Scientist: Let's start with the target. It is RhuM, a protein from Bacteroidales, and the stretch we have may be only one domain of it.
Target sequence: MKRGIIIIENKTVSVTGNEVWMTATEIAGLFHAGVPAVNAAIKAVRKSDVLNDYEVCRYMRLENGLHADVYALEIIIPIAFRLNTYCTHVFRRWWKTEKYGRKL
The binder is an antibody Fv, with a heavy chain (HC) and a light chain (LC), each numbered straight along the chain as shown.
Starting design: VH: EVKLVESGGDLVKPGGSLKLSCAASGFTFSSFEMSWVRQTPDKRLEWVATIEQFSGSTYYPDSVKGRFTISRDNAKNTLYLQMSSLKSEDTAMYYCARADERDSSVPAYWGQGTTVTVSS VL: DIELTQSPSSLTVTAGEKVTMSCKSSQSLLNSENGRLFLTWYQQKPGQPPKLLIYWASNRFSGVPDRFTGSGSGRDFTLTISSVQAEDLAVYYCQNNYGLPYTFGAGTKLELK

The two are predicted to dock like this:
Amino acid sequence: MKRGIIIIENKTVSVTGNEVWMTATEIAGLFHAGVPAVNAAIKAVRKSDVLNDYEVCRYMRLENGLHADVYALEIIIPIAFRLNTYCTHVFRRWWKTEKYGRKL
Amino acid sequence: EVKLVESGGDLVKPGGSLKLSCAASGFTFSSFEMSWVRQTPDKRLEWVATIEQFSGSTYYPDSVKGRFTISRDNAKNTLYLQMSSLKSEDTAMYYCARADERDSSVPAYWGQGTTVTVSS
Amino acid sequence: DIELTQSPSSLTVTAGEKVTMSCKSSQSLLNSENGRLFLTWYQQKPGQPPKLLIYWASNRFSGVPDRFTGSGSGRDFTLTISSVQAEDLAVYYCQNNYGLPYTFGAGTKLELK
Repeated sequence: MKRGIIIIENKTVSVTGNEVWMTATEIAGLFHAGVPAVNAAIKAVRKSDVLNDYEVCRYMRLENGLHADVYALEIIIPIAFRLNTYCTHVFRRWWKTEKYGRKL
Repeated sequence: EVKLVESGGDLVKPGGSLKLSCAASGFTFSSFEMSWVRQTPDKRLEWVATIEQFSGSTYYPDSVKGRFTISRDNAKNTLYLQMSSLKSEDTAMYYCARADERDSSVPAYWGQGTTVTVSS
Repeated sequence: DIELTQSPSSLTVTAGEKVTMSCKSSQSLLNSENGRLFLTWYQQKPGQPPKLLIYWASNRFSGVPDRFTGSGSGRDFTLTISSVQAEDLAVYYCQNNYGLPYTFGAGTKLELK
């Protein structure tokens, strides 16, 4: 079983694994954005005092045996609304549909 | 609310085998890295084994590698330590520990322990 | 392996006194990518398991009183108790959680007069 990773392929958003936990580099790959832009967006989202840091950010052992900072969906979703790329547009449409239960 | 209860500690002879169990409750067991840490009679603490929650990769110090096997049964919320080729140096209180939610390298919640004595 | 040297091995103090104890690492515990110091402190009272006290060198775990303060840099760490209380009688351990193997100091025993 692997930690959850969000993937965008051909306008389709899918989630692997169980709980979503993605590194800044993985989020940058997801949204086709620079890692510095993703890191800046993470900092801006985490300034919210409503979020409990450990519920949305953890330091976890990855499959390679090394630890890294990983971020939950509660961090990733706002990042998609702060960045302006083709992939963030695809993700925002997917999230809007998923949240309101709309389907084909 | 996090609760860890170790069992299976016993008196064994050198070269013997023993399997420890840790019953977990009060949290989603499958979401956490789990460890065994032992405390020897001189009160020194020694990390013994870790199993991560995603791939099930296991890690051991050289002192027990090849002799001890950590495993988990997520359906039963139970952590195990299979010990073989036991030595007098393995005499200790064995604690089950759950990783910190924030940092999985930190054993944050510990059980009361189970005593293993290796003696002729 | 990272070795941790704790000093002193024991302390005897009067209730209300300030106490400082040391943990020195054979290598830096600073992760330069995130700026964190991977040094953990535990409190172990007689007949009890260790309890997490301080993580990342200076962050108090939930429920830990304000009188406990962790500090340090690189290889040199301290735990300070600003006004010792009777319930603080314990052995205090530091732990390296920078990398495997995780290693512990030998502990500092705190006693009251």
Where does the antibody sit?

Colleague: Mostly along a target strand, Arg58 to Arg61, with His67 and Asp69 nearby, Tyr54 on a helix, and the N-terminal Met1, Lys2 and Arg3. It's a surface rich in positive charge, with tyrosines among the arginines. Structures and binding effects here all come from computer models; none of it is measured.

In the starting model, HC Glu33 forms a salt bridge with target Arg61, HC Glu101 forms one with target Arg58, and LC Arg36 forms one with target Asp69. The middle of CDR-H3, HC residues 102 to 105, lies along Tyr59, Arg61 and His67. HC Phe54 in CDR-H2 covers the N-terminal end, and LC Phe38 in CDR-L1 rests on Tyr59.

Scientist: Take a double mutant: HC Ser31 to Phe in CDR-H1 with HC Asp103 to Lys in CDR-H3. Is it predicted to be worse at binding than the running best, which for now is the starting design?

Colleague: Yes, far worse by prediction, so the starting design stays. Ser31 hydrogen-bonds to target Glu19, and Asp103 packs against target Tyr59. With both mutations the model can't place the antibody reliably, so there are no new contacts to trust. Lys103 adds positive charge to an already positive site, which may hurt, but the mutations come together and neither can be blamed alone.

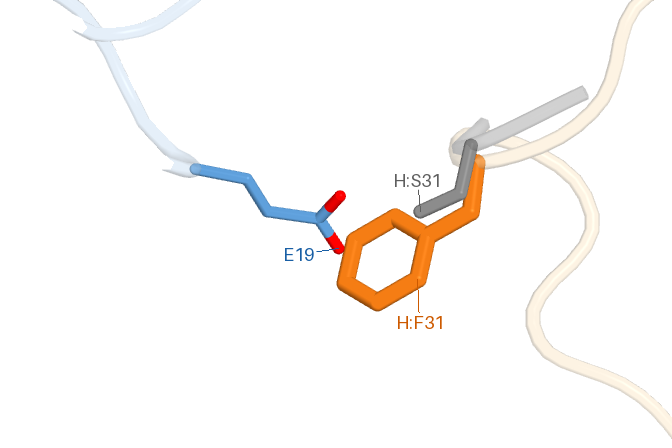
HC Ser31 to Phe, with the old side chain in gray, the new one in orange and target Glu19 in blue, the mutant laid onto the earlier design's pose. Throughout, dashed lines are the polar contacts of just the one model drawn; only those that persist from model to model count as bonds in the text.

Scientist: If you have time, could you check for me whether HC Ser31 to Asn plus HC Ser55 to Tyr, the latter in CDR-H2, gives the target a stronger predicted partner than the running best?

Colleague: Yes, a stronger partner is predicted, and this double mutant becomes the running best. Asn31 loses the hydrogen bond to target Glu19 and only grazes Met1. Tyr55 replaces a small serine, whose backbone paired with Met1, and now lies against target Lys2 and Glu63, with a hydrogen bond to Glu63. The larger, aromatic Tyr55 probably helps, though no mutant here separates it from Asn31.

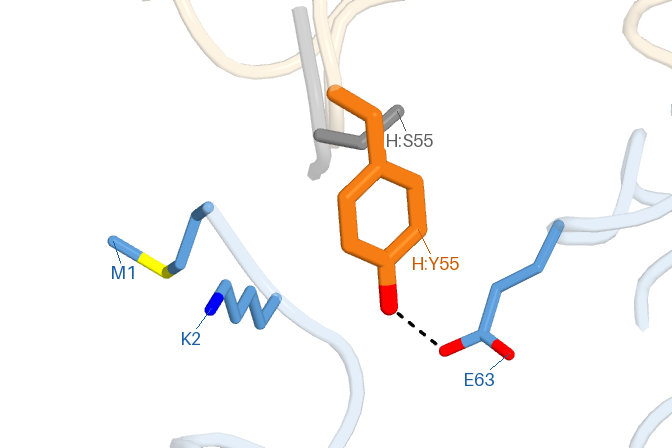
HC Ser55 to Tyr, shown with target Met1, Lys2 and Glu63.

Scientist: Is the HC Ser104 to Ala mutant, in the middle of CDR-H3, worth pursuing for binding?

Colleague: No, it's predicted to bind worse, and the running best is unchanged. The Ser104 side chain hydrogen-bonds to the backbone of target Arg61 and to His67. Alanine keeps only the backbone pairing with Tyr59. The neighboring HC Ser105 also loses its backbone hydrogen bond to His67. The likely reason is the missing hydroxyl, since alanine has nothing polar to offer in its place.

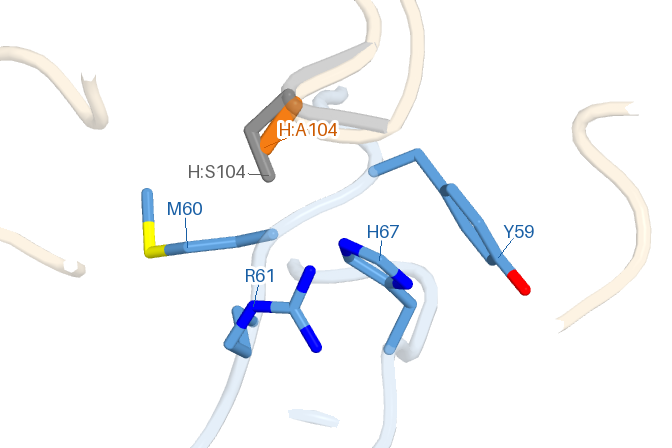
HC Ser104 to Ala, shown with target Tyr59, Met60, Arg61 and His67.

Scientist: What happens to predicted binding in the HC Glu101 to Arg mutant, early in CDR-H3?

Colleague: It likely goes down, by a wide margin, so the mutation is dropped. Glu101 packs on target Tyr54 and Arg58 and holds Arg58 in a salt bridge. With arginine there, the model no longer settles on a dependable pose. The inference is simple: a positive side chain now faces a positive one, so attraction gives way to repulsion.

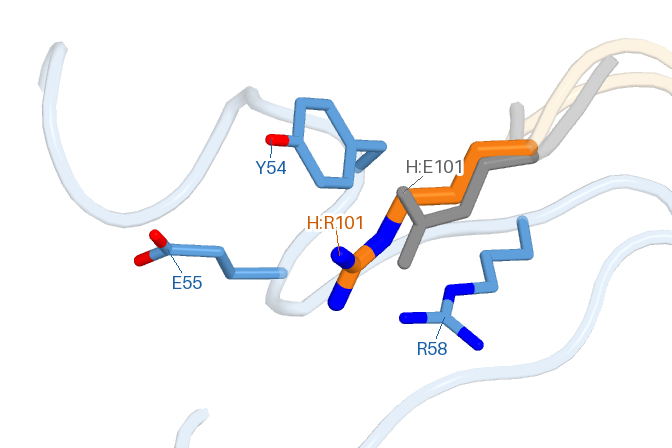
HC Glu101 to Arg, laid onto the earlier design's pose, with target Tyr54, Glu55 and Arg58.

Scientist: Would HC Tyr59 to Phe, at the CDR-H2 end of the interface, be considered an affinity-maturing change by prediction?

Colleague: No, predicted affinity stays flat, and the running best keeps its tyrosine. Tyr59 packs on target Arg61 and Gly65, and Phe59 does the same. The two differ by one hydroxyl, so that group seems to matter little here.

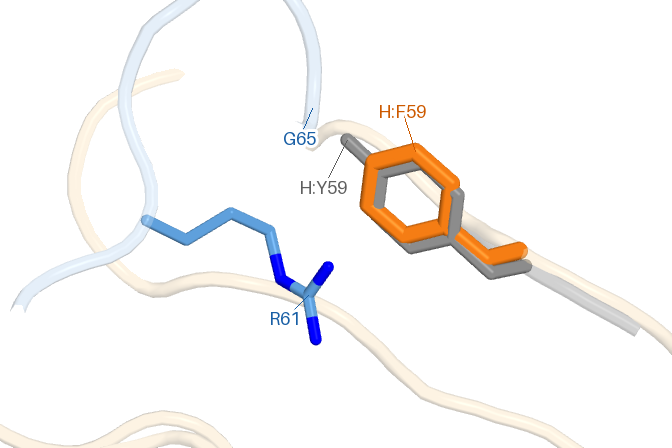
HC Tyr59 to Phe, shown with target Arg61 and Gly65.

Scientist: Is the HC Arg102 to Glu mutant, in CDR-H3, predicted to be worse at binding than the running best?

Colleague: Yes, far worse in the predictions, and it isn't kept. Arg102 packs on target Tyr54, while its backbone pairs with that of Tyr59. The glutamate mutant has no pose the model trusts. Losing the long arginine side chain from Tyr54 may contribute, but the contacts don't fully explain so large a drop.

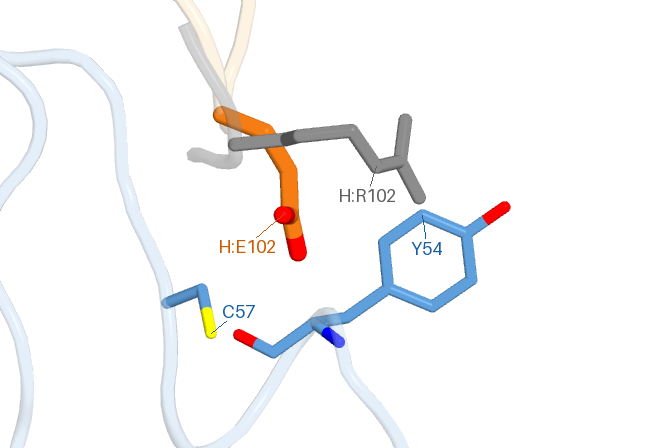
HC Arg102 to Glu, shown with target Tyr54 and Cys57.

Scientist: On the light chain, could you check for me whether LC Phe38 to Ile, in CDR-L1, gives the target a stronger predicted partner than the running best?

Colleague: No, a weaker one is predicted, so Phe38 stays. Both side chains pack on target Tyr59, so the contact itself survives. What goes is the aromatic ring, and a flat ring probably suits a tyrosine better than a branched aliphatic chain does.

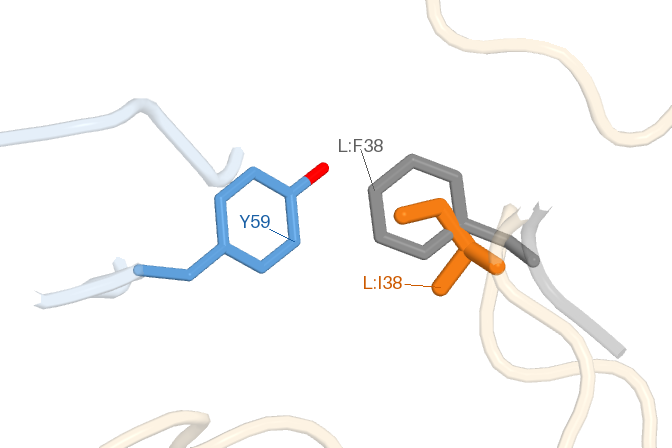
LC Phe38 to Ile, shown with target Tyr59.

Scientist: Back in CDR-H1, is the HC Asn31 to Leu mutant worth pursuing for binding?

Colleague: Not for binding; the prediction is essentially unchanged, and Asn31 remains. Asn31 only grazes target Met1, whereas Leu31 packs on it properly. That extra greasy contact seems to earn nothing overall, perhaps because it replaces a polar side chain at little net gain.

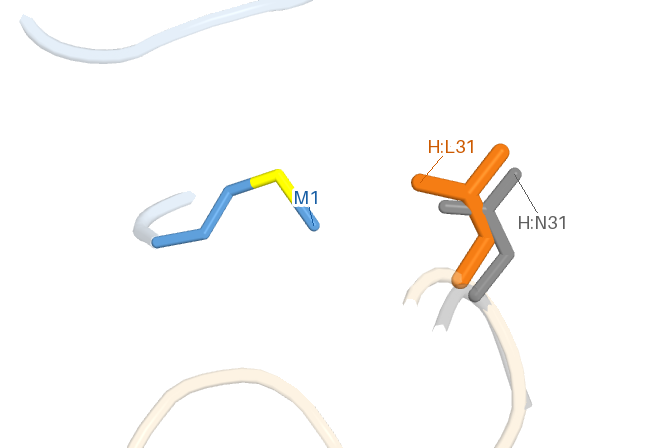
HC Asn31 to Leu, shown with target Met1.

Scientist: And if HC Tyr59 becomes Asn instead of Phe, what happens to predicted binding?

Colleague: It likely goes down, and the running best stands. Tyr59 packs on target Arg61 and Gly65; Asn59 merely brushes Arg61 and leaves Gly65 alone. Together with the phenylalanine result, this suggests that the ring counts at this position and the hydroxyl doesn't.

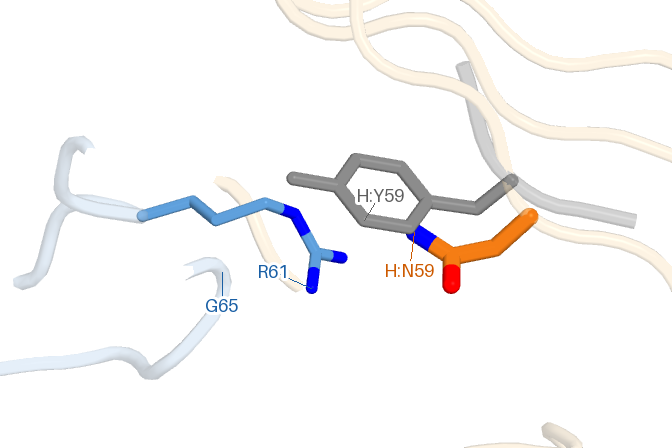
HC Tyr59 to Asn, shown with target Arg61 and Gly65.

Scientist: Would HC Ser105 to Tyr, late in CDR-H3, be considered an affinity-maturing change by prediction?

Colleague: No, it erodes predicted affinity badly, and it's set aside. Ser105 packs on target His67 and hydrogen-bonds to it through its own backbone. With tyrosine, the model finds no reliable placement. The likeliest problem is size: a bulky ring where a small side chain fits closely.

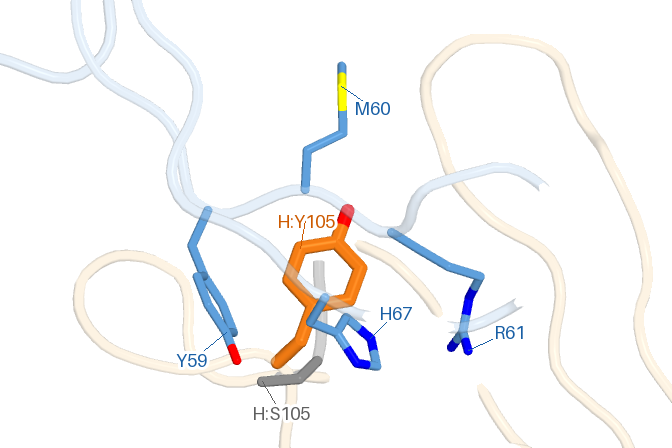
HC Ser105 to Tyr, shown with target Tyr59, Met60, Arg61 and His67.

Scientist: Is the LC Phe38 to Lys mutant predicted to be worse at binding than the running best?

Colleague: Yes, worse by prediction, so phenylalanine stays again. Lys38 still packs on target Tyr59, just as Phe38 and Ile38 do. Neither replacement is aromatic, which again points to the ring as the useful feature. Lysine's charge could add to the cost at such a positive site.

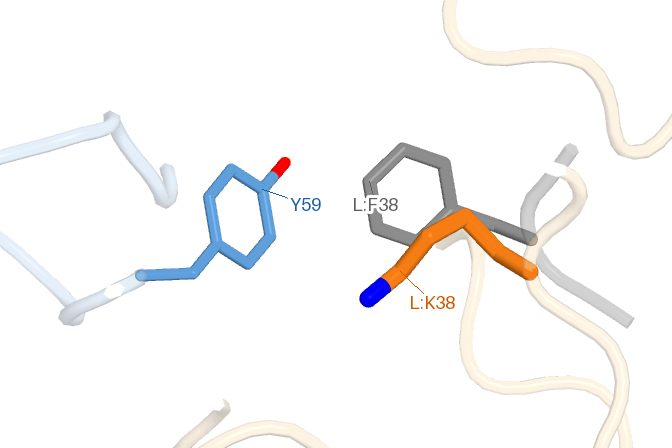
LC Phe38 to Lys, shown with target Tyr59.

Scientist: Could you also check whether HC Ser104 to Gly gives the target a stronger predicted partner than the running best?

Colleague: No, a much weaker one is predicted, and Ser104 is retained. Gly104 loses the hydrogen bonds to Arg61 and His67 and even the backbone pairing with Tyr59, which it now just touches. The whole pose shifts, and HC Phe54 moves off Met1 and Lys2 onto Arg58. Like alanine, glycine lacks the hydroxyl, but it is also more flexible, which may explain the bigger loss.

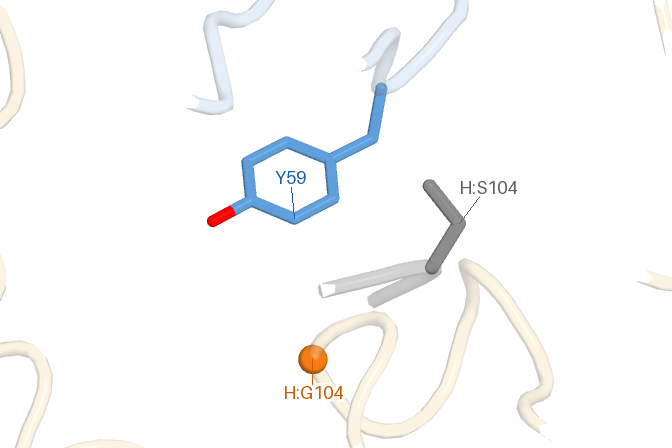
HC Ser104 to Gly, with the old binder laid onto the new pose and target Tyr59 shown.

Scientist: Is the HC Gln53 to Pro mutant, in CDR-H2, worth pursuing for binding?

Colleague: Not for binding; the prediction is about level, so Gln53 stays. Gln53 only skims target Met1, and Pro53 has no steady contact at all. Around it, HC Phe54 loses its packing on Lys2 and Arg3 and HC Tyr59 leaves Gly65, while HC Tyr55 gains Leu62. These changes may roughly cancel, though the contacts don't prove it.

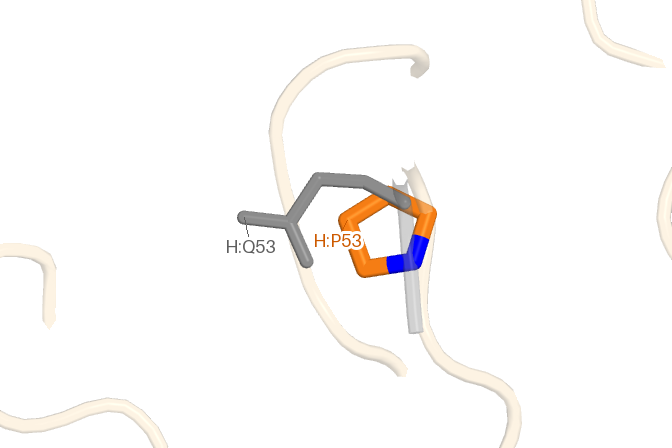
HC Gln53 to Pro, where no target residue is close enough to be drawn.

Scientist: What happens to predicted binding in the LC Asn34 to Val mutant, in CDR-L1?

Colleague: It likely goes up, and Val34 joins the running best. On contacts alone that's surprising: Asn34 hydrogen-bonds to target Asp69, while Val34 only lightly touches Asp69 and Tyr59. LC Arg36 also no longer sits close to the like-charged target Arg46, but the weaker Ser104 to Ala mutant shows that change too. The contacts don't explain the gain.

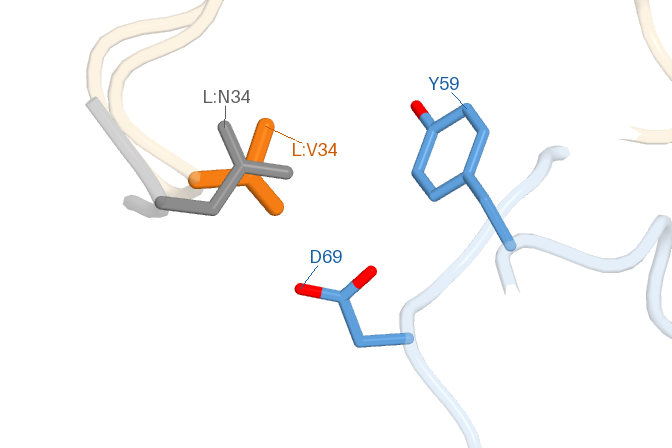
LC Asn34 to Val, shown with target Tyr59 and Asp69.

Scientist: Would HC Glu33 to Ile, in CDR-H1, be considered an affinity-maturing change by prediction?

Colleague: No, it erodes predicted affinity severely, and Glu33 stays. Glu33 makes a salt bridge with target Arg61. Isoleucine carries no charge to answer that arginine, and the model loses confidence in the pose. The lost charge pairing is the probable cause.

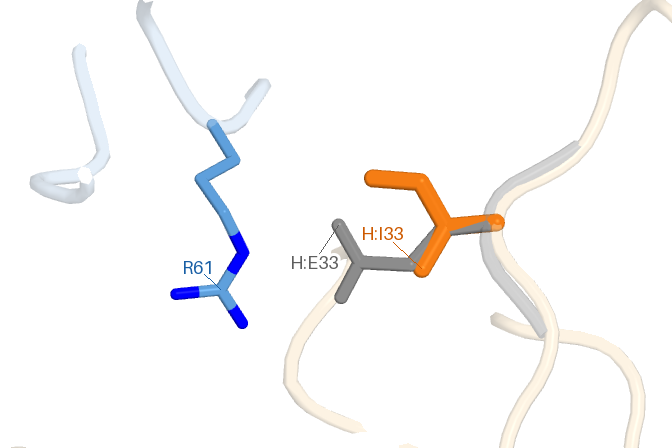
HC Glu33 to Ile, laid onto the earlier design's pose, with target Arg61.

Scientist: Is the HC Phe54 to Trp mutant, in CDR-H2, predicted to be worse at binding than the running best?

Colleague: No, it's better by prediction, and Trp54 is carried forward. Phe54 packs on target Met1, Lys2, Arg3 and Met60. Trp54 gives up Met1 but keeps the other three and adds Trp21, and its backbone pairing moves from Met1 to Lys2. HC Ser104 also comes to rest on Met60. A larger aromatic surface probably accounts for the gain.

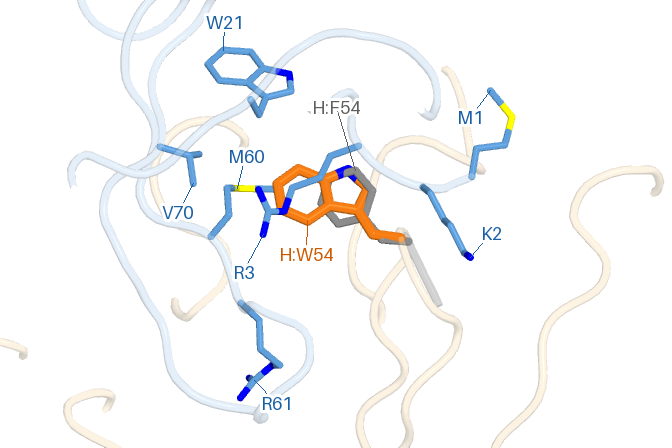
HC Phe54 to Trp, shown with target Met1, Lys2, Arg3, Trp21, Met60, Arg61 and Val70.

Scientist: Suppose HC Trp54 goes back to Phe while HC Glu101 becomes Lys. Does that double mutant give the target a stronger predicted partner than the running best?

Colleague: No, a weaker one is predicted, and neither mutation is kept. Phe54 now packs only on target Met1 and Met60, losing Lys2, Arg3 and Trp21. Lys101 still packs on Tyr54 and Arg58, but its salt bridge is replaced by two like charges close together. Both changes plausibly cost something. The split between them is unknown, because they're modelled together.

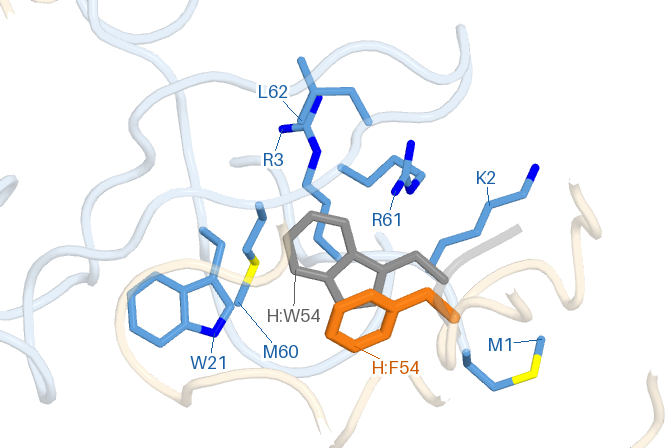
HC Trp54 to Phe, shown with target Met1, Lys2, Arg3, Trp21, Met60, Arg61 and Leu62.

Scientist: With Trp54 in place, is the HC Glu101 to Arg mutant worth pursuing for binding?

Colleague: No, it's predicted to bind far worse, as it did before Trp54 arrived, so Glu101 stays. The salt bridge with target Arg58 is gone and Arg101 has no steady contact. The pose shifts, and HC Trp54 leaves Lys2 and Arg3 to pack on Arg58. HC Ser105 gains a hydrogen bond to His67, but that doesn't rescue it. Like charges repelling remains the simplest reading.

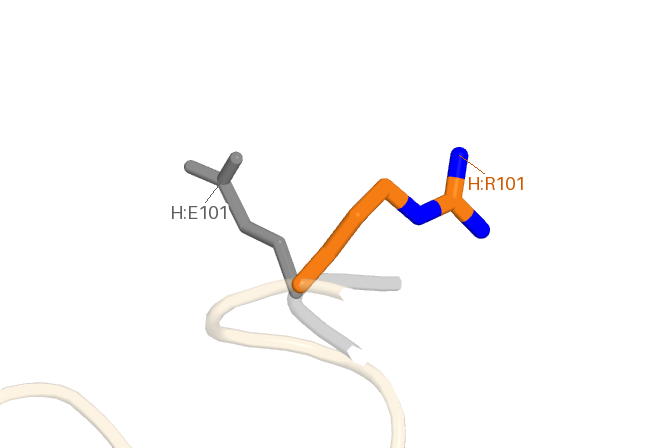
HC Glu101 to Arg, with the old binder laid onto the new pose and no target residue close enough to be drawn.

Scientist: So which design stands at the end?

Colleague: The one with HC Ser31 to Asn, HC Ser55 to Tyr, HC Phe54 to Trp and LC Asn34 to Val. It's predicted to be far better than the starting design, with a confidently modelled interface. Whether it really binds is unknown.
Final design: VH: EVKLVESGGDLVKPGGSLKLSCAASGFTFSNFEMSWVRQTPDKRLEWVATIEQWYGSTYYPDSVKGRFTISRDNAKNTLYLQMSSLKSEDTAMYYCARADERDSSVPAYWGQGTTVTVSS VL: DIELTQSPSSLTVTAGEKVTMSCKSSQSLLNSEVGRLFLTWYQQKPGQPPKLLIYWASNRFSGVPDRFTGSGSGRDFTLTISSVQAEDLAVYYCQNNYGLPYTFGAGTKLELK

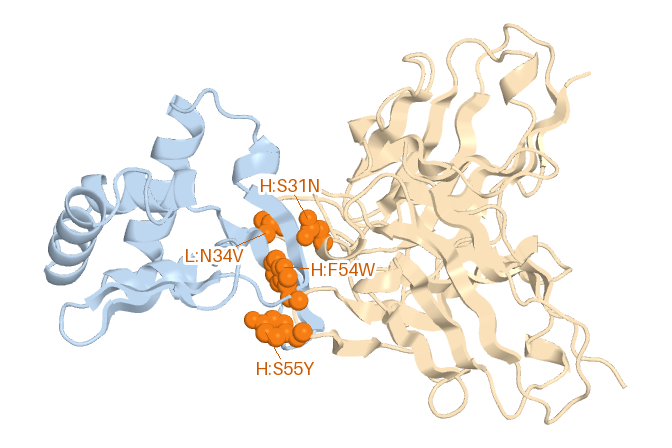
The whole final complex, target in pale blue and binder in pale orange, with the side chains that differ from the start as orange spheres.

Scientist: What does this target want from a binder, then?

Colleague: The predictions favor negative charge facing the target's arginines. HC Glu33 answers Arg61 and HC Glu101 answers Arg58; isoleucine at 33 or arginine at 101 is very costly, and lysine at 101 looks poor too, though it's only modelled alongside Trp54 to Phe.

They also favor aromatic rings at three places. HC 54 does best with tryptophan, over Lys2, Arg3, Trp21 and Met60. HC 59 needs a ring, tyrosine or phenylalanine, against Arg61 and Gly65. LC 38 prefers phenylalanine on Tyr59. Tyrosine at HC 55 is promising, but it arrives with Asn31, so its own share is uncertain.

In CDR-H3, HC 104 should stay serine, for its hydrogen bonds to Arg61 and His67, and HC 105 should stay small beside His67. HC Arg102 is best left alone on Tyr54, at least not swapped for glutamate. HC 31 is indifferent between asparagine and leucine, as HC 53 is between glutamine and proline. Valine at LC 34 is favored without a clear reason.

What to avoid is added positive charge near Arg58, bulk beside His67, and the loss of the Ser104 hydroxyl.